# Interface mutations in a minibinder against a phage XkdN-like protein

The target is a phage XkdN-like protein from Bacillota.

Target sequence: METPTITLKGKTYTAPPPKVKLWREVTKFKDKFGDKEQGDEEALSEMERLIAAAFNHPEITAEAIEEELDLDEFVPLFYQIASWVAEAVSRKMTELPK

Starting binder sequence: MSEEERERIRKIKEKRKMRILIKVIMKNLGIIMGMVDESARAPGGEAEELFEEFLRTEEAQLRGLQELLRELKRRVQ

Predicted starting complex, target first:
């Protein structure tokens, strides 16, 4: 998975290396919303927050993401972030002594 | 059919699309999170093969999600 990028108002940003905290938050997101048939608005709000957290930049906020990205950009970006963080964790596990 | 009824139907369809997208994301995340967990427990000899399978899985999941988004847009027009 390539490093996530986001373009807001014509400016492109690249996510810094992911931290363990981001993986924990993605995991909590899946646990909280994984089997629910309701709470779509809450899930979307959390997805926006997680994207903002991944970029860790003052101009990249949940509000800016909600206002500037359409579904075609938003949904794949969220998945890319979650998968990219999972890949970083999985690669680290492959490198550990077993 | 009234204008109010048309608006109600449009909102129902938009909610259904969002729910479909969220369900697919959750299914995809569940699979790759399961693979991460499996990698953590695997003997060293199996870890590399599991990681290669993970890479193939995430690429297929992203492609499938993008195809679903295109399909959902065409239905709305």
């Amino acid at each position: 998975m390539e490093t996530p990028t986001i373009t807001l108002k014509g400016k492109t940003y690249t996510a810094p290396p992911p931290k363990v905290k981001l993986w924990r938050e993605v995991t909590k997101f899946k646990d909280k919303f994984g089997d629910k048939e309701q709470g779509d608005e809450e899930a979307l709000s959390e997805m926006e927050r997680l994207i903002a957290a991944a970029f860790n930049h003052p101009e990249i906020t949940a509000e800016a993401i909600e206002e500037e990205l359409d579904l075609d950009e938003f949904v794949p970006l969220f998945y890319q972030i979650a998968s990219w963080v999972a890949e970083a964790v999985s690669r680290k596990m492959t490198e550990l002594p077993k | 059919m009234s204008e109010e009824e048309r608006e109600r139907i449009r909102k129902i369809k938009e909610k259904r699309k969002m729910r479909i997208l969220i369900k697919v994301i959750m299914k995809n995340l569940g699979i790759i999170m399961g693979m991460v967990d499996e990698s953590a427990r695997a003997p060293g000899g199996e870890a590399e093969e599991l990681f290669e399978e993970f890479l193939r899985t995430e690429e297929a999941q992203l492609r499938g999600l993008q195809e679903l988004l295109r399909e959902l847009k065409r239905r709305v027009q």

All structures and binding outcomes described here are computed predictions, and none has been measured experimentally.

## The two helices along the target surface

The first candidate, p.Ile32Tyr/p.Val36Ile, is predicted to bind far worse than the starting design. Originally, binder Ile32 rests on target Ser83, and binder Val36 against target Trp23, Ala86 and Val89. Larger side chains may crowd this face of helix 1, but the mutant cannot be placed reliably, so the cause is uncertain.

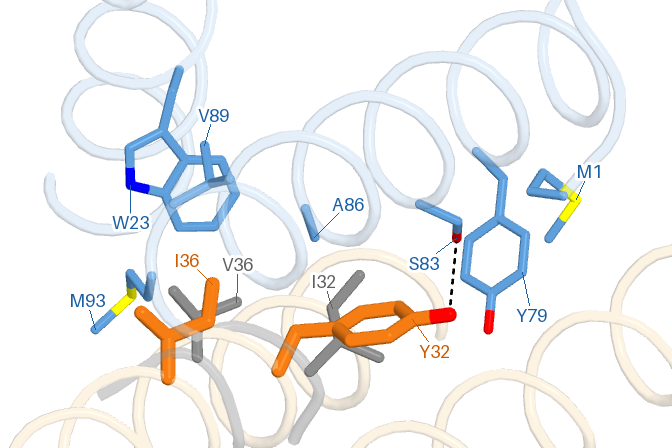
The p.Ile32Tyr/p.Val36Ile sites, with old side chains in gray, new ones in orange and target residues, including Trp23, Ser83 and Ala86, in blue. In every panel, a dashed line is a polar contact in that particular model; a bond that most other predictions lack is treated as absent in the text.

Predicted affinity also decreases sharply with p.Lys15Phe/p.Leu65Pro. Binder Lys15 only grazes target Asp40, whereas binder Leu65 lies against target Val75 and Tyr79. No dependable complex emerges, although proline could plausibly distort helix 2 and remove that packing.

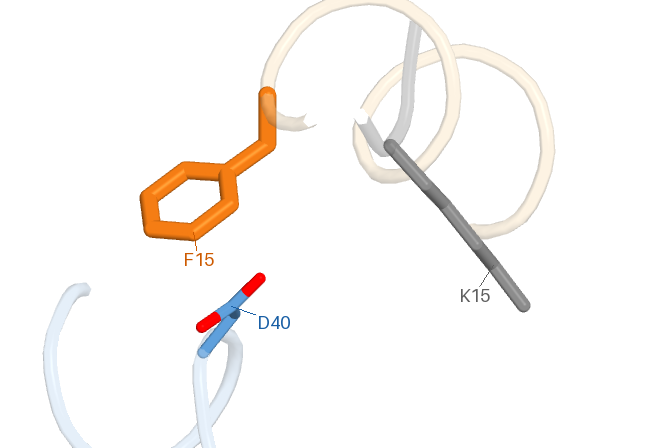
The p.Lys15Phe site near target Asp40, with the variant overlaid on the earlier design's pose.

The candidate p.Ile25Leu/p.Ser39Ile is a better predicted binder than the start and becomes the working design. In helix 1, Ile25 contacts target Val75 and Phe78, while its leucine replacement reaches target Met47, Phe78 and Tyr79. Binder position 39 keeps its backbone hydrogen bond to target Lys98, and binder Ala40 gains one. Leucine's branching may fit the hydrophobic patch better, though neither mutation is tested alone.

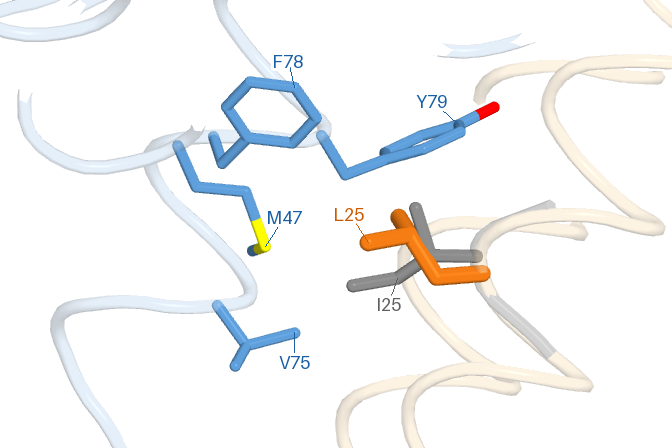
The p.Ile25Leu site with target Met47, Val75, Phe78 and Tyr79.

With p.Lys17Ala/p.Leu69Lys, predicted affinity increases, and both mutations join the working design. Binder position 17 has no stable target contact either way, although alanine generally favors helices. In helix 2, Leu69 touches target Asp72 and Pro76, and lysine retains only the former contact. A positive charge may suit that acidic neighbor, but no salt bridge is seen from Lys69.

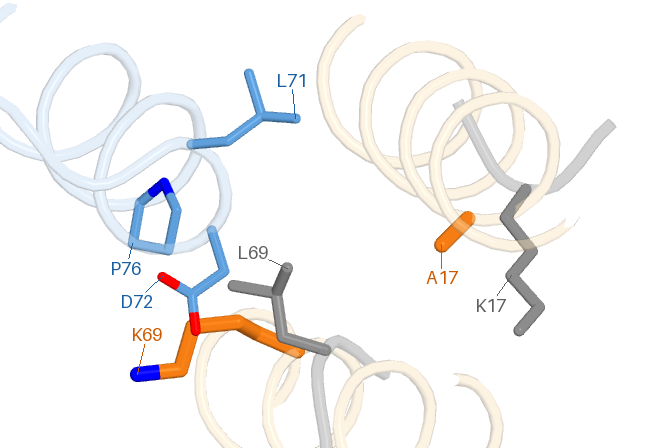
The p.Lys17Ala/p.Leu69Lys sites with target Leu71, Asp72 and Pro76.

## Helix 2 and the surface from target Val75 to Thr94

Compared with the working design, p.Ala47Gly/p.Leu55Phe is predicted to bind worse. Binder Ala47 brushes target Thr94 and Lys98, while glycine holds no lasting contact. Either residue at binder position 55 leans on target Glu87. Glycine may destabilize helix 2, but the contacts offer little explanation.

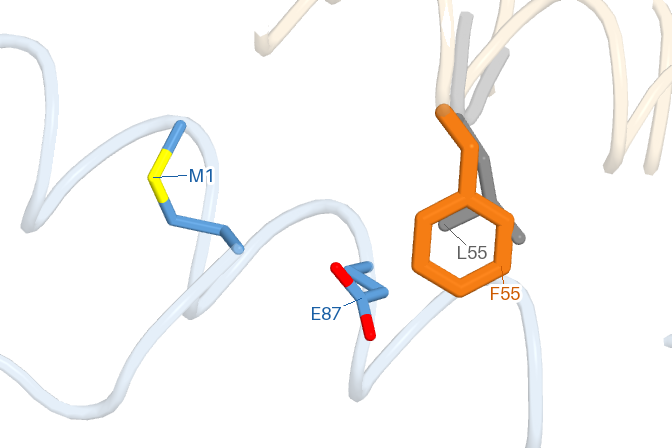
The p.Leu55Phe site with target Met1 and Glu87.

The pair p.Leu21Lys/p.Leu65Tyr yields a poorer predicted binder. Binder Lys21 keeps leucine's contact with target Val75 and adds a salt bridge to target Asp72. At binder position 65, leucine touches target Val75, Pro76 and Tyr79, but tyrosine meets only Tyr79. The new charge pair apparently fails to offset lost packing.

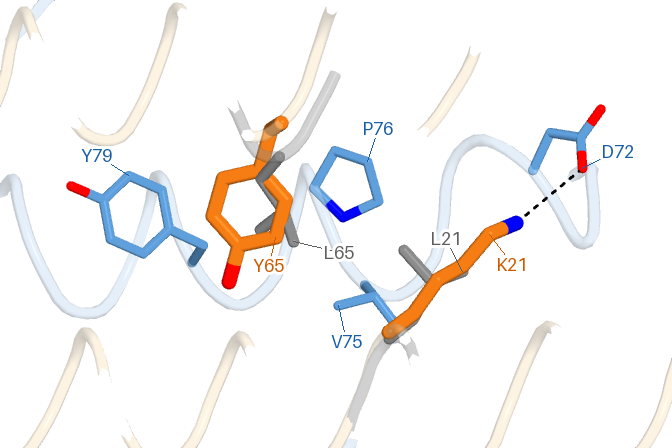
The p.Leu21Lys/p.Leu65Tyr sites with target Asp72, Val75, Pro76 and Tyr79.

Predicted affinity decreases greatly with p.Leu21Tyr/p.Glu58Trp. Binder position 21 shifts from target Val75 to Pro76. Binder Trp58 adds contacts with target Ser83 and Trp84 but loses glutamate's hydrogen bond to the backbone of target Met1. Binder Leu25 also leaves target Met47, suggesting that the bulky rings disturb the wider fit.

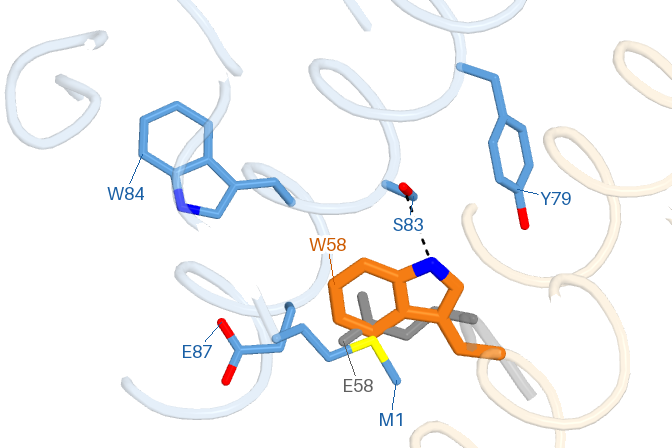
The p.Glu58Trp site with target Met1, Ser83, Trp84 and Glu87.

The candidate p.Phe51Leu/p.Glu58Gln is predicted to bind about as well as the working design and is not retained. Binder Phe51 spans target Glu87, Ser90, Arg91 and Thr94, whereas leucine reaches only the last two. Binder Gln58 keeps the bond to target Met1, removes a like-charge pairing with target Glu87, and hydrogen-bonds to that residue and to target Ser83. These extra bonds bring no net predicted gain.

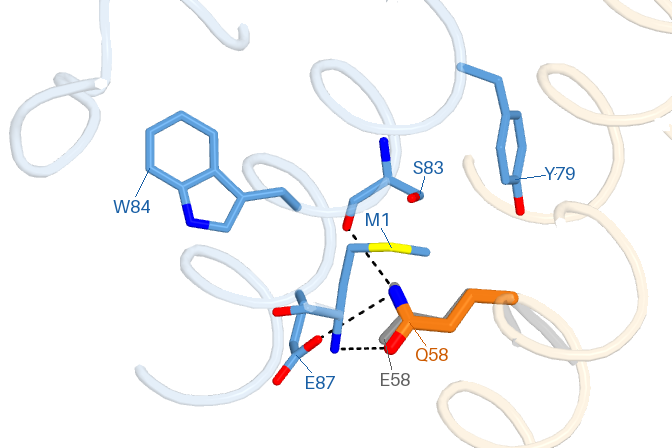
The p.Glu58Gln site with target Met1, Tyr79, Ser83 and Glu87.

## The hydrophobic patch and its flanks

With p.Ile39Arg/p.Leu65Asp, the design is a far poorer predicted binder. Beforehand, binder Ile39 touches target Ser90, and binder Leu65 covers target Val75, Pro76 and Tyr79. Aspartate would probably be costly to bury on that largely nonpolar patch, but the mutant complex is too uncertain to interpret.

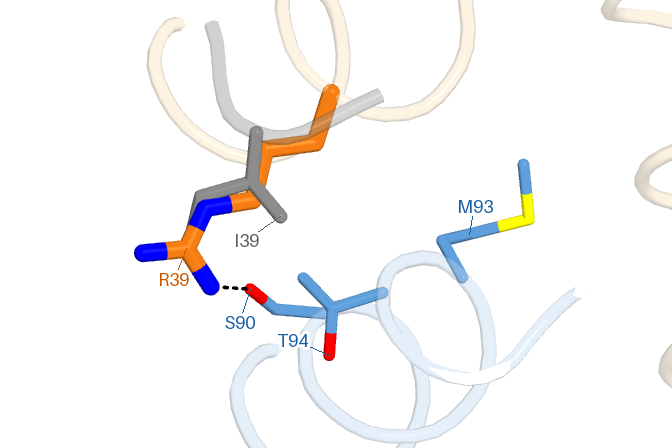
The p.Ile39Arg site with target Ser90, Met93 and Thr94.

The combination p.Leu25Phe/p.Leu62Arg is predicted to bind much worse. Binder position 25 trades target Met47 for Phe29. Binder Arg62 scarcely reaches target Met1 and Tyr79, against which leucine sits, and binder Asn28 and Ile32 also lose target Tyr79. Poorer packing around this tyrosine may be responsible, through either mutation.

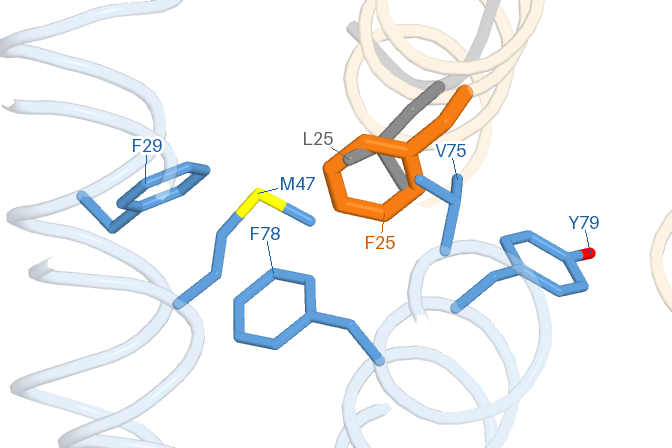
The p.Leu25Phe site with target Phe29, Met47, Phe78 and Tyr79.

Predicted affinity is essentially unchanged by p.Glu48Arg/p.Phe51Met, so the working design stands. Binder Glu48 only skims target Thr94, and arginine finds no stable partner. Binder Met51 preserves phenylalanine's contacts with target Glu87, Ser90, Arg91 and Thr94, suggesting that a flexible nonpolar chain can replace the ring.

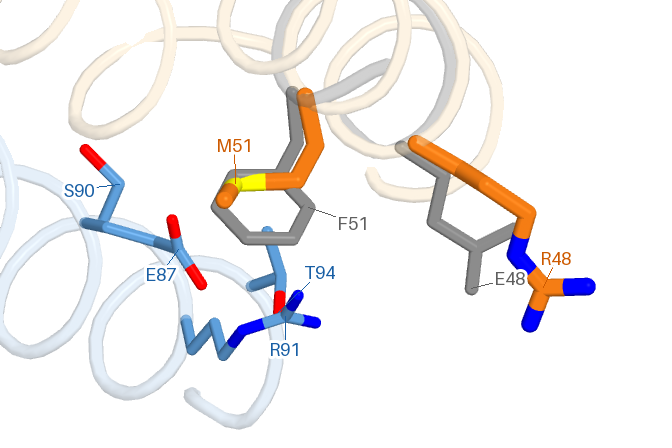
The p.Glu48Arg/p.Phe51Met sites with target Glu87, Ser90, Arg91 and Thr94.

The candidate p.Met33Phe/p.Leu62Phe is a comparable predicted binder and is not carried forward. Like methionine, binder Phe33 lies against target Trp23, Val26, Thr27 and Lys30. Binder Phe62 keeps target Met1 and Tyr79 and adds target Pro76 and Gln80. Both sites appear to have room for an aromatic ring.

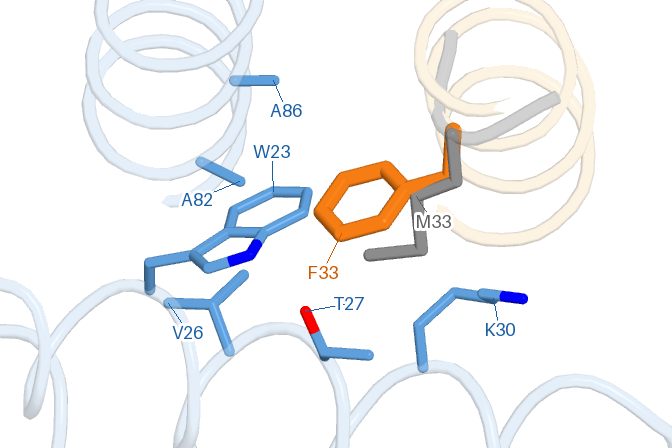
The p.Met33Phe site with target Trp23, Val26, Thr27 and Lys30.

## The polar site at target Met1 and the packing along both helices

For p.Ile39Tyr/p.Glu58Ile, predicted affinity decreases steeply. Binder Tyr39 extends beyond target Ser90 to Met93 and Thr94, hydrogen-bonding to the latter, while binder loop residue Ala42 loses its backbone bond to target Lys98. Binder Ile58 touches target Met1 and Ser83 but cannot make glutamate's side-chain hydrogen bond. Either lost bond could contribute.

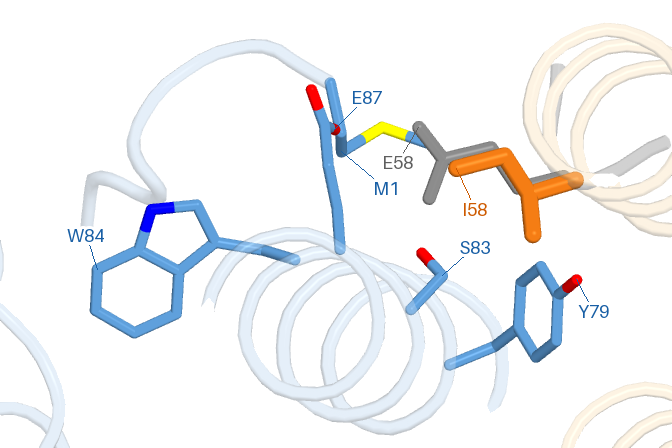
The p.Glu58Ile site with target Met1, Ser83 and Glu87.

The mutations p.Gly30Ala/p.Leu65Ala give a much poorer predicted binder. Binder position 30 remains in marginal contact with target Lys30, while binder Ala65 gives up leucine's contacts with target Val75, Pro76 and Tyr79. Alanine is probably too short to cover this patch, although an effect at position 30 cannot be excluded.

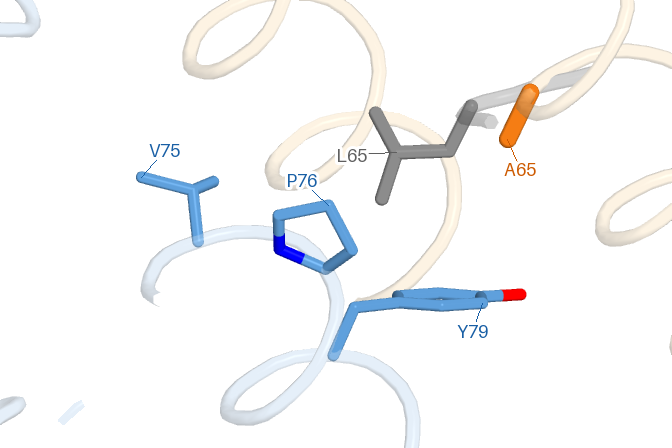
The p.Leu65Ala site with target Val75, Pro76 and Tyr79.

With p.Met26Phe/p.Glu58Gln, predicted affinity stays about level, and the working design is kept. Binder Phe26 retains methionine's contacts with target Phe29, Phe33 and Gly34 and adds target Lys30. Binder Gln58 again bonds to target Met1, Ser83 and Glu87. Both glutamine candidates hold level, unlike those with tryptophan or isoleucine, so the bond to target Met1 may matter more than charge.

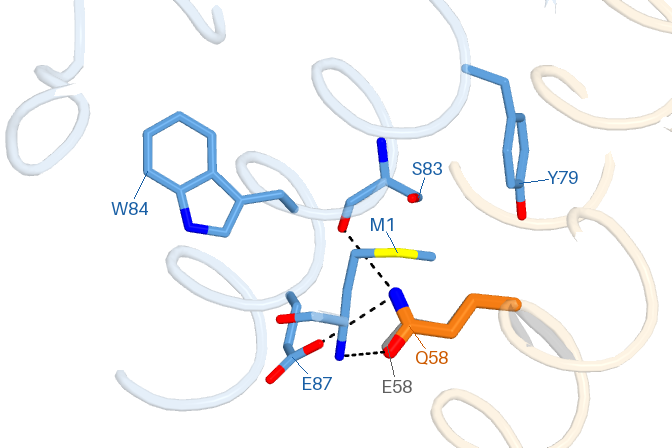
The p.Glu58Gln site with target Met1, Ser83, Trp84 and Glu87.

The candidate p.Leu25Phe/p.Phe51Gln is predicted to bind far worse. Binder Phe25 again exchanges target Met47 for Phe29, and binder Ile22 loses target Leu44. Binder Gln51 hydrogen-bonds to target Ser90 but loses phenylalanine's contact with target Glu87. Both Phe25 candidates fare badly, suggesting that the ring is too large, although each carries a second mutation.

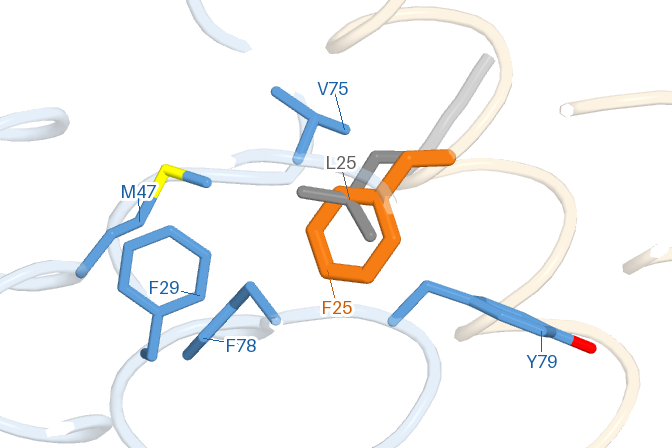
The p.Leu25Phe site with target Phe29, Met47, Val75 and Phe78.

## The whole interface

The best design overall carries p.Lys17Ala/p.Ile25Leu/p.Ser39Ile/p.Leu69Lys. It is predicted to bind far better than the start, and its interface is modelled with confidence.

Final binder sequence: MSEEERERIRKIKEKRAMRILIKVLMKNLGIIMGMVDEIARAPGGEAEELFEEFLRTEEAQLRGLQELKRELKRRVQ

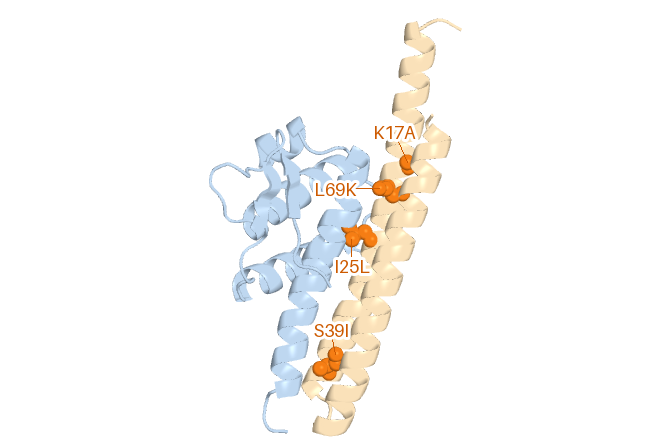
The final complex, with the target in pale blue, the binder in pale orange and side chains that differ from the start as orange spheres.

The predictions favor a largely hydrophobic face across both binder helices, though paired mutations make each positional preference an inference. Leucine is preferred at binder positions 21, 25 and 65, which together cover target Met47, Val75, Pro76, Phe78 and Tyr79. Binder Ile32 and Val36 continue this face and appear best left at their size. There is more latitude elsewhere on the binder: methionine or phenylalanine at 26 and 33, leucine or phenylalanine at 62, and any of the three at 51.

Among polar contacts, the predictions favor glutamate or glutamine at binder position 58 to bond with target Met1, and lysines at binder positions 69 and 73 beside target Asp72. They also favor keeping the backbone bonds from binder Ile39, Ala40 and Ala42 to target Lys98. On the binder, they argue against replacing Leu65, and against lysine or tyrosine at 21, phenylalanine at 25, arginine or tyrosine at 39, hydrophobic residues at 58 and arginine at 62.